# Designing a minibinder for an archaeal protein

The target is a bacterial Pleckstrin homology domain-containing protein from Archaea, possibly just one domain of it.

Target sequence: MDMGFFSKNDIRMEEDAFIFKSKYFSYEIPYTDIKDVKLRDDIDLGRMITGTSGALSHYGNFKNDDYGSYDVIFHVTAKLLIVLEFGEEKHVVFNMGNVESTKDFYKKLKGKARLL

Starting binder: DDDEDIYLSEEEYEEVERAYLAYLRRLARERGVTGSPHAAIAPDGRYTLSAYRRVLREFLRRWRAAKAA

Every structure and outcome here reflects a computed view of the interface, and none comes from a laboratory measurement.

## Candidate 1

How should a binder with p.Asp5His, p.Ile6Trp, p.Glu17Arg and p.Tyr52Ile rank against the starting design? Far below it in predicted binding.

Originally, binder Tyr52 in helix 3 rests against target Ala55, His58 and Val76, while binder Asp5, Ile6 and Glu17 hydrogen-bond to the target backbone at Val99, Thr77 and Ala55, respectively. The candidate cannot be placed reliably, so its contacts cannot identify a culprit. The starting design remains the parent, meaning the best so far, on which each candidate is built.

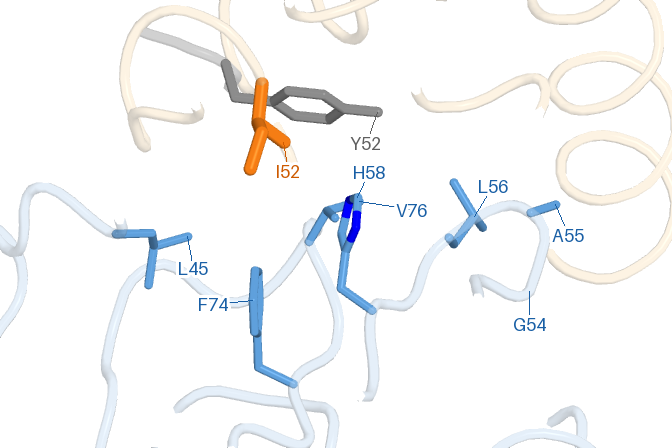
The binder's p.Tyr52Ile, old side chain gray and new orange, with target residues including Ala55, His58 and Val76 in blue. In every panel, a dashed line is a polar contact in that particular model; the text counts only contacts that most of the models share.

## Candidate 2

How is binding affected by p.Ile6Asn, p.Tyr20Ile, p.Thr48Val and p.Tyr52Val? Negatively, the prediction says.

The binder shifts, and its residue 48 trades target Ile43 for Asp42. Binder Asn6 loses the backbone bond to target Thr77, while binder Ile20 and Val52 only graze target Ala55 and Val76, respectively. Valine may be too short for position 52, though its effect is not isolated.

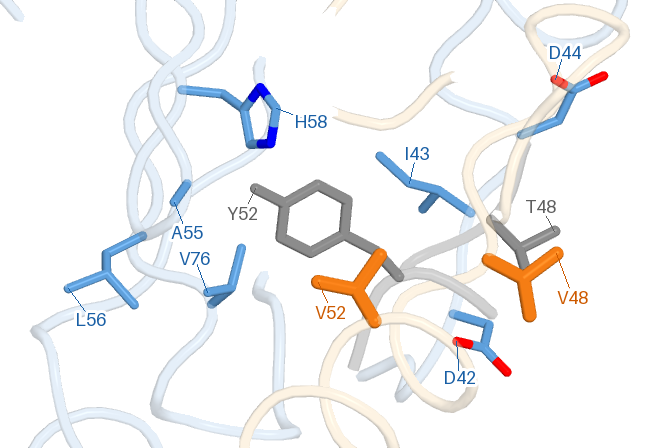
The p.Tyr52Val and p.Thr48Val sites with target Asp42, Ile43, His58 and Val76.

## Candidate 3

Could p.Arg53Glu give the binder a tighter hold? No, a looser one is predicted.

Binder Arg53, in helix 3, hydrogen-bonds to the backbone of target Val76 and Thr77 and leans on Lys79. Glutamate yields no dependable pose. Its side chain cannot donate hydrogen bonds to backbone carbonyls, which probably outweighs any attraction to the lysine.

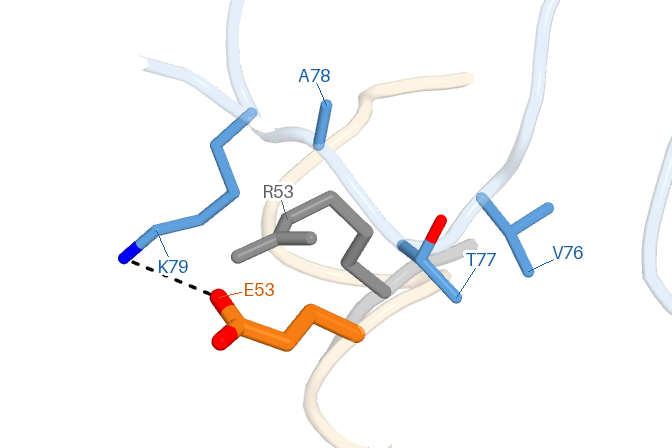
The p.Arg53Glu site with target Val76 through Lys79.

## Candidate 4

Are p.Leu8Val, p.Arg46Asn and p.Tyr47Phe together beneficial, detrimental or neutral? Neutral, as modelled, so the parent stays.

The binder gives up its Arg46 salt bridge to target Asp44 and its Leu8 contact with target Leu56. Meanwhile, Phe47 in the binder's loop nestles among target Leu45, Met48, His58, Phe62 and Phe74. This largely nonpolar packing may offset the losses.

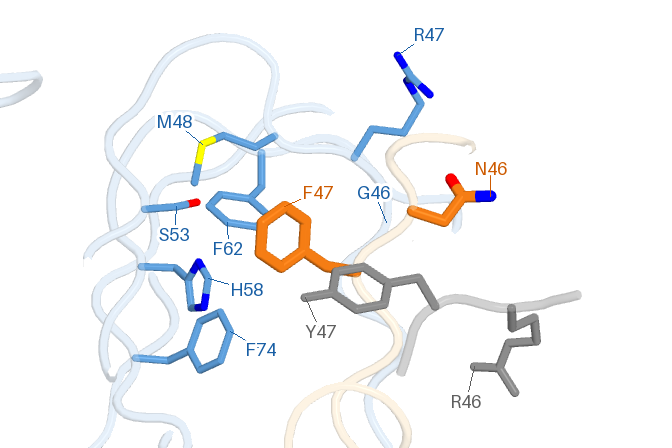
The p.Tyr47Phe and p.Arg46Asn sites with target Gly46, Met48, Phe62 and Phe74.

## Candidate 5

Is there reason to worry about p.Ile6Thr, p.Leu21His, p.Ser50Leu and p.Arg53Asn? Yes, binding is predicted to worsen.

Binder Asn53 still bonds to target Val76, but neither it nor binder Thr6 keeps a hydrogen bond to target Thr77. Releasing that target loop may cost more than binder Leu50 gains by touching target Asp42.

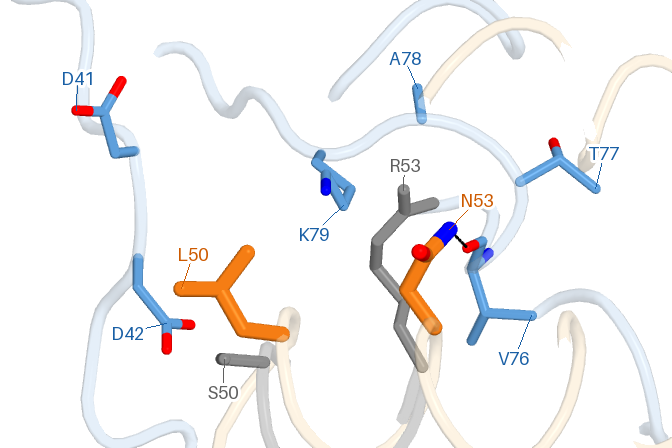
The p.Arg53Asn and p.Ser50Leu sites with target Asp42, Val76 and Thr77.

## Candidate 6

Where should p.Tyr52Met rank against the parent? Above it in predicted binding, making this the new parent.

Binder Met52 surrenders tyrosine's hydrogen bond to target Ala55, keeps target His58 and Val76, and reaches Leu45 and Phe74 as well. Nearby, binder Leu49 gains a backbone bond to target Ile43. A flexible, unbranched side chain seems to fit this hydrophobic patch better than a rigid ring.

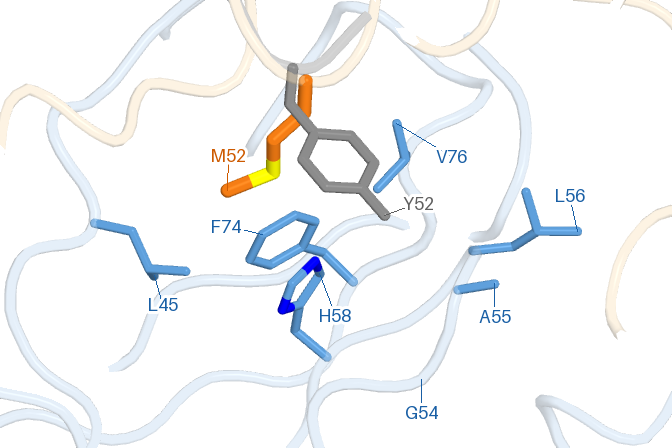
The p.Tyr52Met site with target Leu45, His58, Phe74 and Val76.

## Candidate 7

How do p.Asp3Leu, p.Tyr20Val and p.Met52Trp affect binding? Very negatively, by prediction.

Binder Trp52 returns to tyrosine's pattern, bonding to target Ala55 but missing Leu45 and Phe74. That fits a preference for flexibility here. However, binder Val20 also loses target Leu56, and binder Leu3 only skims target Lys79, so the blame may be shared.

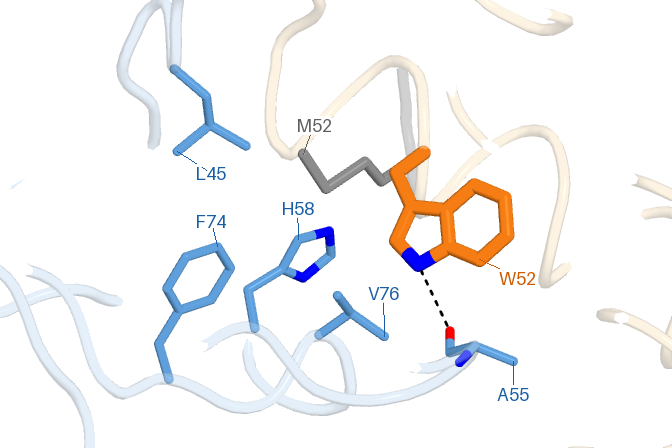
The p.Met52Trp site with target Leu45, Ala55, His58 and Phe74.

## Candidate 8

Might p.Ile6Lys tighten the binder's grip? No, the computed grip is looser.

Binder Ile6 lies against target Thr77 and pairs with its backbone. Lysine finds no lasting partner, and neighbouring binder Asp5 loses its hydrogen bond to target Val99. Isoleucine's branched, nonpolar side chain may help seat the binder's opening loop.

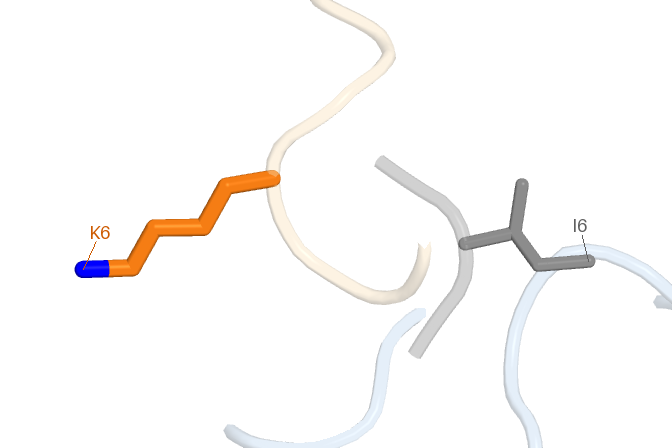
The p.Ile6Lys site, with the old binder overlaid on the new pose and no target residue near enough to draw.

## Candidate 9

Would you call p.Asp3Gln, p.Asp5Tyr, p.Thr48Tyr and p.Leu49Tyr beneficial, detrimental or neutral? The set is predicted to be detrimental.

In helix 3, binder Leu49 sits among target Phe74, Val76 and Leu81. Tyrosine keeps those neighbours and adds hydrogen bonds to target His75, Ala78 and Asn95. Yet binder residues 3 and 5 disengage, so any local gain may be outweighed by losses in the opening loop.

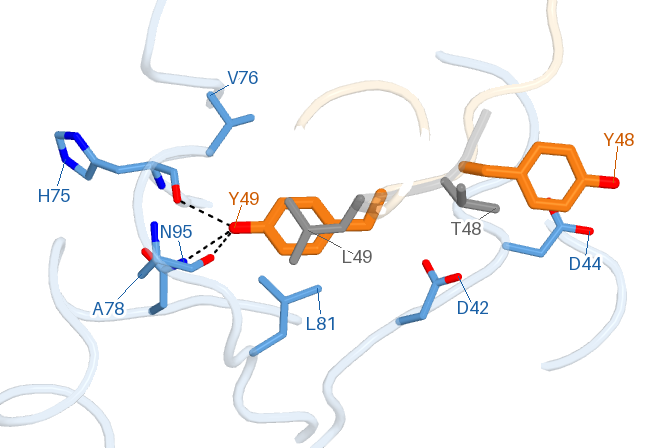
The p.Leu49Tyr and p.Thr48Tyr sites with target Asp44, His75, Leu81 and Asn95.

## Candidate 10

Should we be concerned about p.Glu4Gln, p.Leu24Phe and p.Leu49Ile? Yes, weaker binding is expected.

Binder Ile49 keeps its backbone bonds but no longer meets target Val76, Lys79 or Leu81. Binder residues 4 and 24 had little contact to lose, making isoleucine's branching near the backbone a plausible, unproven cause.

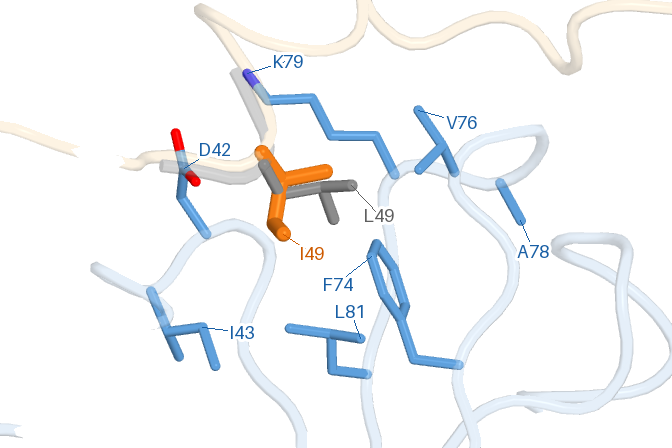
The p.Leu49Ile site with target Phe74, Val76, Lys79 and Leu81.

## Candidate 11

How should p.Leu49Asp rank against the parent? Far below it in modelled binding.

Backbone bonds to target Asp42 and Ile43 survive, but packing against target Phe74, Val76 and Lys79 disappears. Aspartate probably pays twice, by placing a charge in a greasy pocket and by approaching the negative charge of target Asp42.

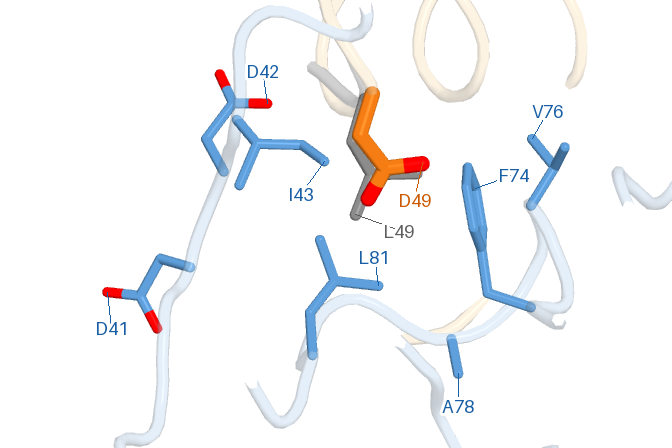
The p.Leu49Asp site with target Asp42, Phe74, Val76 and Leu81.

## Candidate 12

What does p.Ile6Val do to binding? It is predicted to weaken it.

Binder Val6 retains both the packing and the backbone bond with target Thr77. Valine is one carbon smaller, but the contacts do not explain the drop.

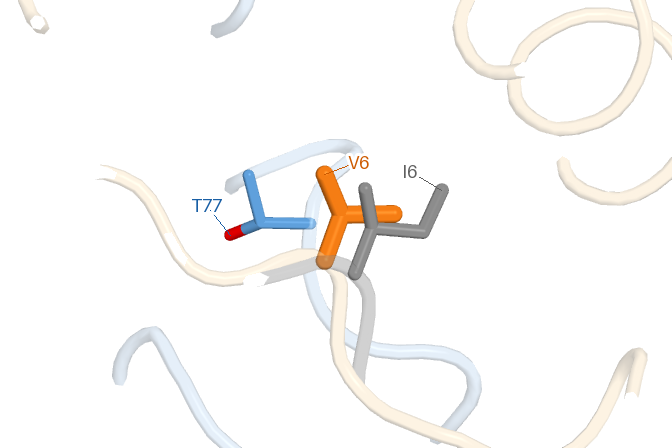
The p.Ile6Val site with target Thr77.

## Candidate 13

Could p.Leu21Asn, p.Leu24Glu, p.Tyr47Phe and p.Leu49Asn strengthen the hold? No, the predicted hold is much looser.

Binder Asn49 hydrogen-bonds to the backbone of target Asp41, Ile43 and Lys79 but leaves Val76 and Leu81. Binder Phe47 lacks the broad packing seen in candidate 4, and the new polar residues in helix 1 hardly engage the target. Polar bonds seem a poor exchange for leucine's fit, although no substitution is isolated.

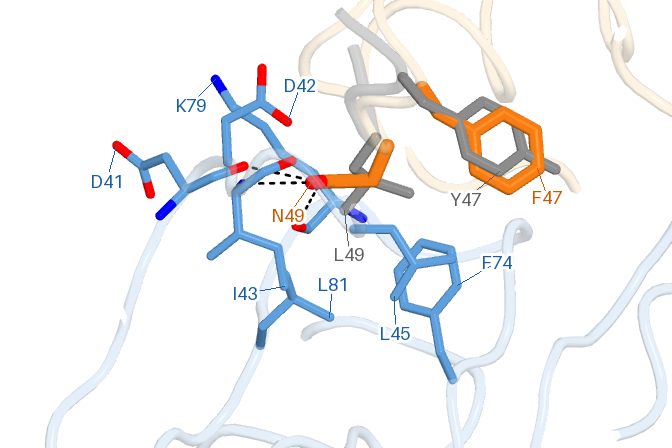
The p.Leu49Asn and p.Tyr47Phe sites with target Asp41, Ile43, Leu45 and Lys79.

## Candidate 14

Is combining p.Asp5Thr, p.Leu8Tyr, p.Leu21Phe and p.Arg53Thr beneficial, detrimental or neutral? Detrimental, as computed.

Binder Thr53 still touches target Lys79 but appears too short to bond to target Val76 and Thr77. Binder Thr5 loses target Val99, and binder Tyr8 leaves target Leu56. New packing between binder Phe21 and target Ala55 apparently cannot compensate.

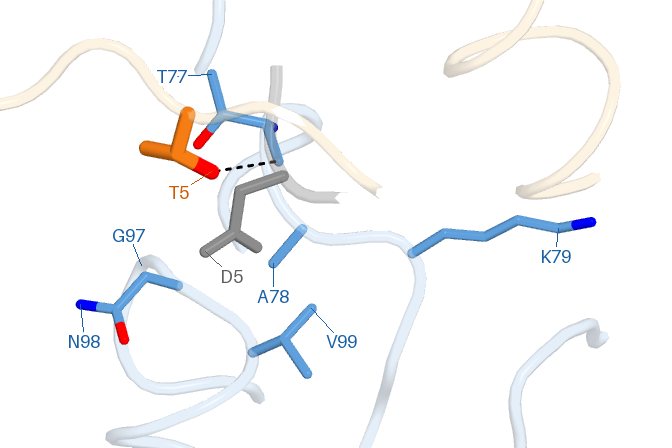
The p.Asp5Thr site with target Asn98 and Val99.

## Candidate 15

Is there reason to worry about p.Leu21Met, p.Arg25Glu and p.Ser36Asn? No, binding is predicted to improve, and all three pass into the new parent.

Binder Met21, in helix 1, settles against target Gly54 and Ala55, where leucine made only glancing contact. Binder Asn36 extends an amide from its loop to hydrogen-bond with target Ser53. Either could help. Binder residue 25 has no stable target contact before or after.

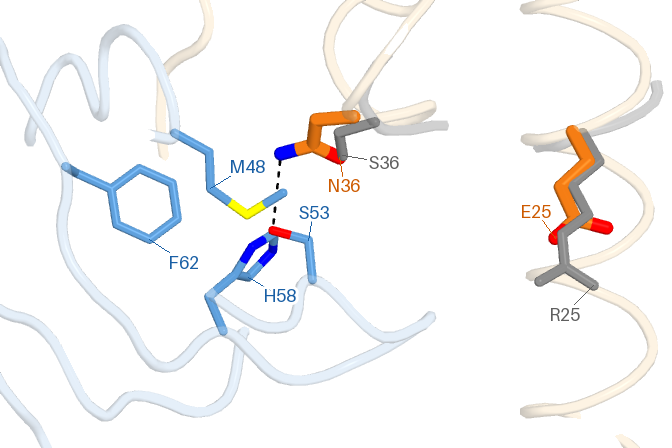
The p.Ser36Asn and p.Arg25Glu sites with target Met48, Ser53 and His58.

## Candidate 16

Where does p.Tyr47Leu stand against the parent? Above it in computed binding, so it is carried forward.

Binder Leu47 keeps the backbone pairing with target Leu45 and restores a backbone bond to target Asp44, while binder Met52 regains target Phe74. The smaller side chain may let the binder's loop and helix 3 settle more snugly.

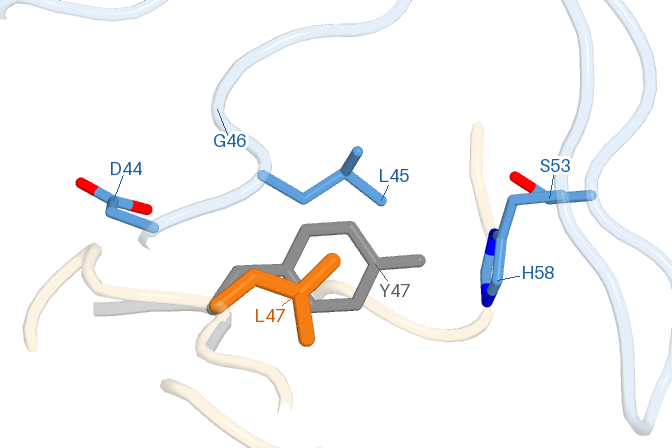
The p.Tyr47Leu site with target Asp44, Leu45 and Gly46.

## Candidate 17

How is binding affected by p.Asp5Phe? Hardly at all in the prediction, and the parent stays.

Binder Phe5 abandons aspartate's contacts with target Asn98 and Val99, and binder Ile6 loses its backbone bond to target Thr77. These may be dispensable, or offset by binder Leu8 now touching target Leu56.

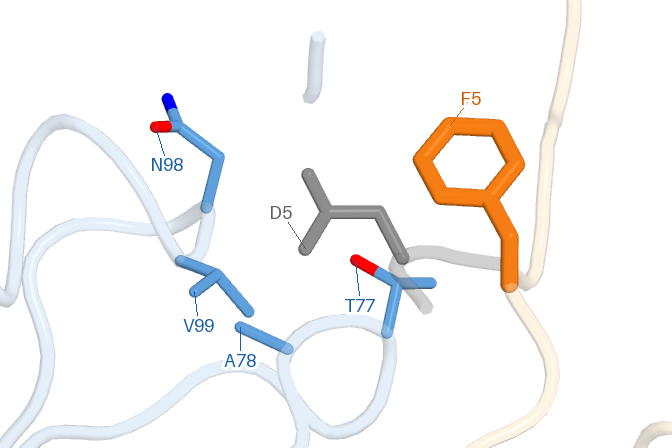
The p.Asp5Phe site with target Thr77, Asn98 and Val99.

## Candidate 18

Could p.Asp3Met, p.Leu49Val, p.Arg53Tyr and p.Leu56Ser give a firmer hold? No, a far looser one is expected.

Helix 3 changes along its length. Binder Val49 loses target Asp42 and Val76, binder Tyr53 lacks arginine's hydrogen bonds, and binder Ser56 trades target Leu56 for Val76. Together these probably outweigh binder Met3's new packing against target Leu80 and Val99.

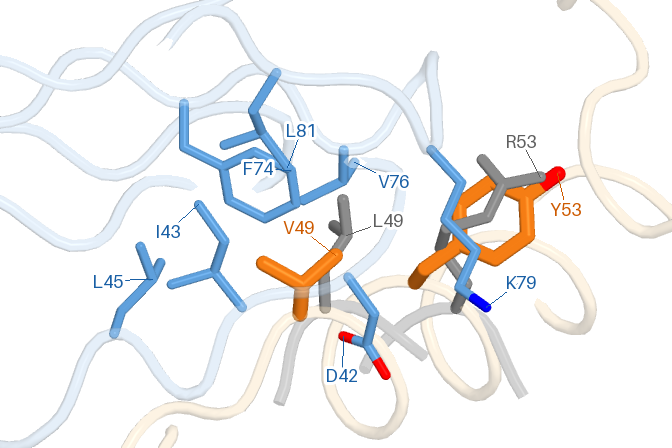
The p.Leu49Val and p.Arg53Tyr sites with target Asp42, Val76, Lys79 and Leu81.

## Candidate 19

Are p.Asp5Ile, p.Tyr20Met, p.His38Asn and p.Ser50Arg together beneficial, detrimental or neutral? Beneficial, by prediction, and all are kept.

Binder Arg50 forms a salt bridge with target Asp42, which uncharged serine could only hydrogen-bond. In helix 2, binder Asn38 sheds histidine's packing but bonds to the backbone of target Ser53 and Gly54. Binder Met20 stays on target Ala55, while binder Ile5 lets go of the target. The salt bridge is an appealing explanation, but it is never tested alone.

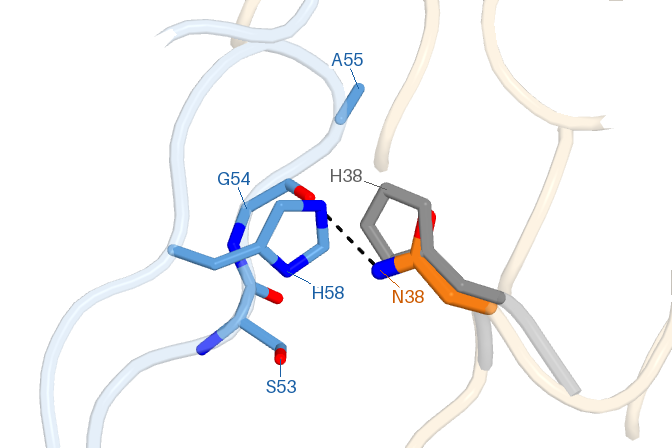
The p.His38Asn site with target Ser53, Gly54, Ala55 and His58.

## What this target wants

Candidate 19 is the best design overall, with predicted binding far better than the start. It carries p.Asp5Ile, p.Tyr20Met, p.Leu21Met, p.Arg25Glu, p.Ser36Asn, p.His38Asn, p.Tyr47Leu, p.Ser50Arg and p.Tyr52Met, and its interface is modelled with confidence.

Final binder: DDDEIIYLSEEEYEEVERAMMAYLERLARERGVTGNPNAAIAPDGRLTLRAMRRVLREFLRRWRAAKAA

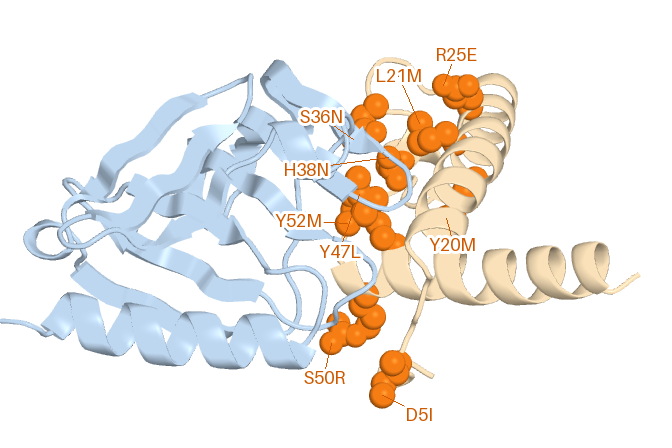
The final complex, with the target pale blue, the binder pale orange and side chains that differ from the start as orange spheres.

The predictions favor an interface built around the binder's helix 3. They prefer leucine at 49, against target Val76 and Leu81, and flexible methionine at 52, against target His58, Phe74 and Val76. Binder position 53 suits arginine, a long hydrogen-bond donor that reaches the backbone of target Val76 and Thr77. In the binder's loops, they favor leucine at 47, whose backbone pairs with target Leu45, and isoleucine at 6, beside target Thr77.

With support only from combined substitutions, they also favor binder Arg50 opposite target Asp42, methionines at binder 20 and 21 over target Ala55, and asparagines at binder 36 and 38 near target Ser53.

The predictions most clearly disfavor negative charge at binder 49 or 53, and lysine or valine at 6. Combined substitutions also caution against other replacements for binder Leu49 or Arg53, and against valine, isoleucine or tryptophan at 52. In the target's hydrophobic patch, a side chain of the matching shape appears to count for more than extra hydrogen bonds.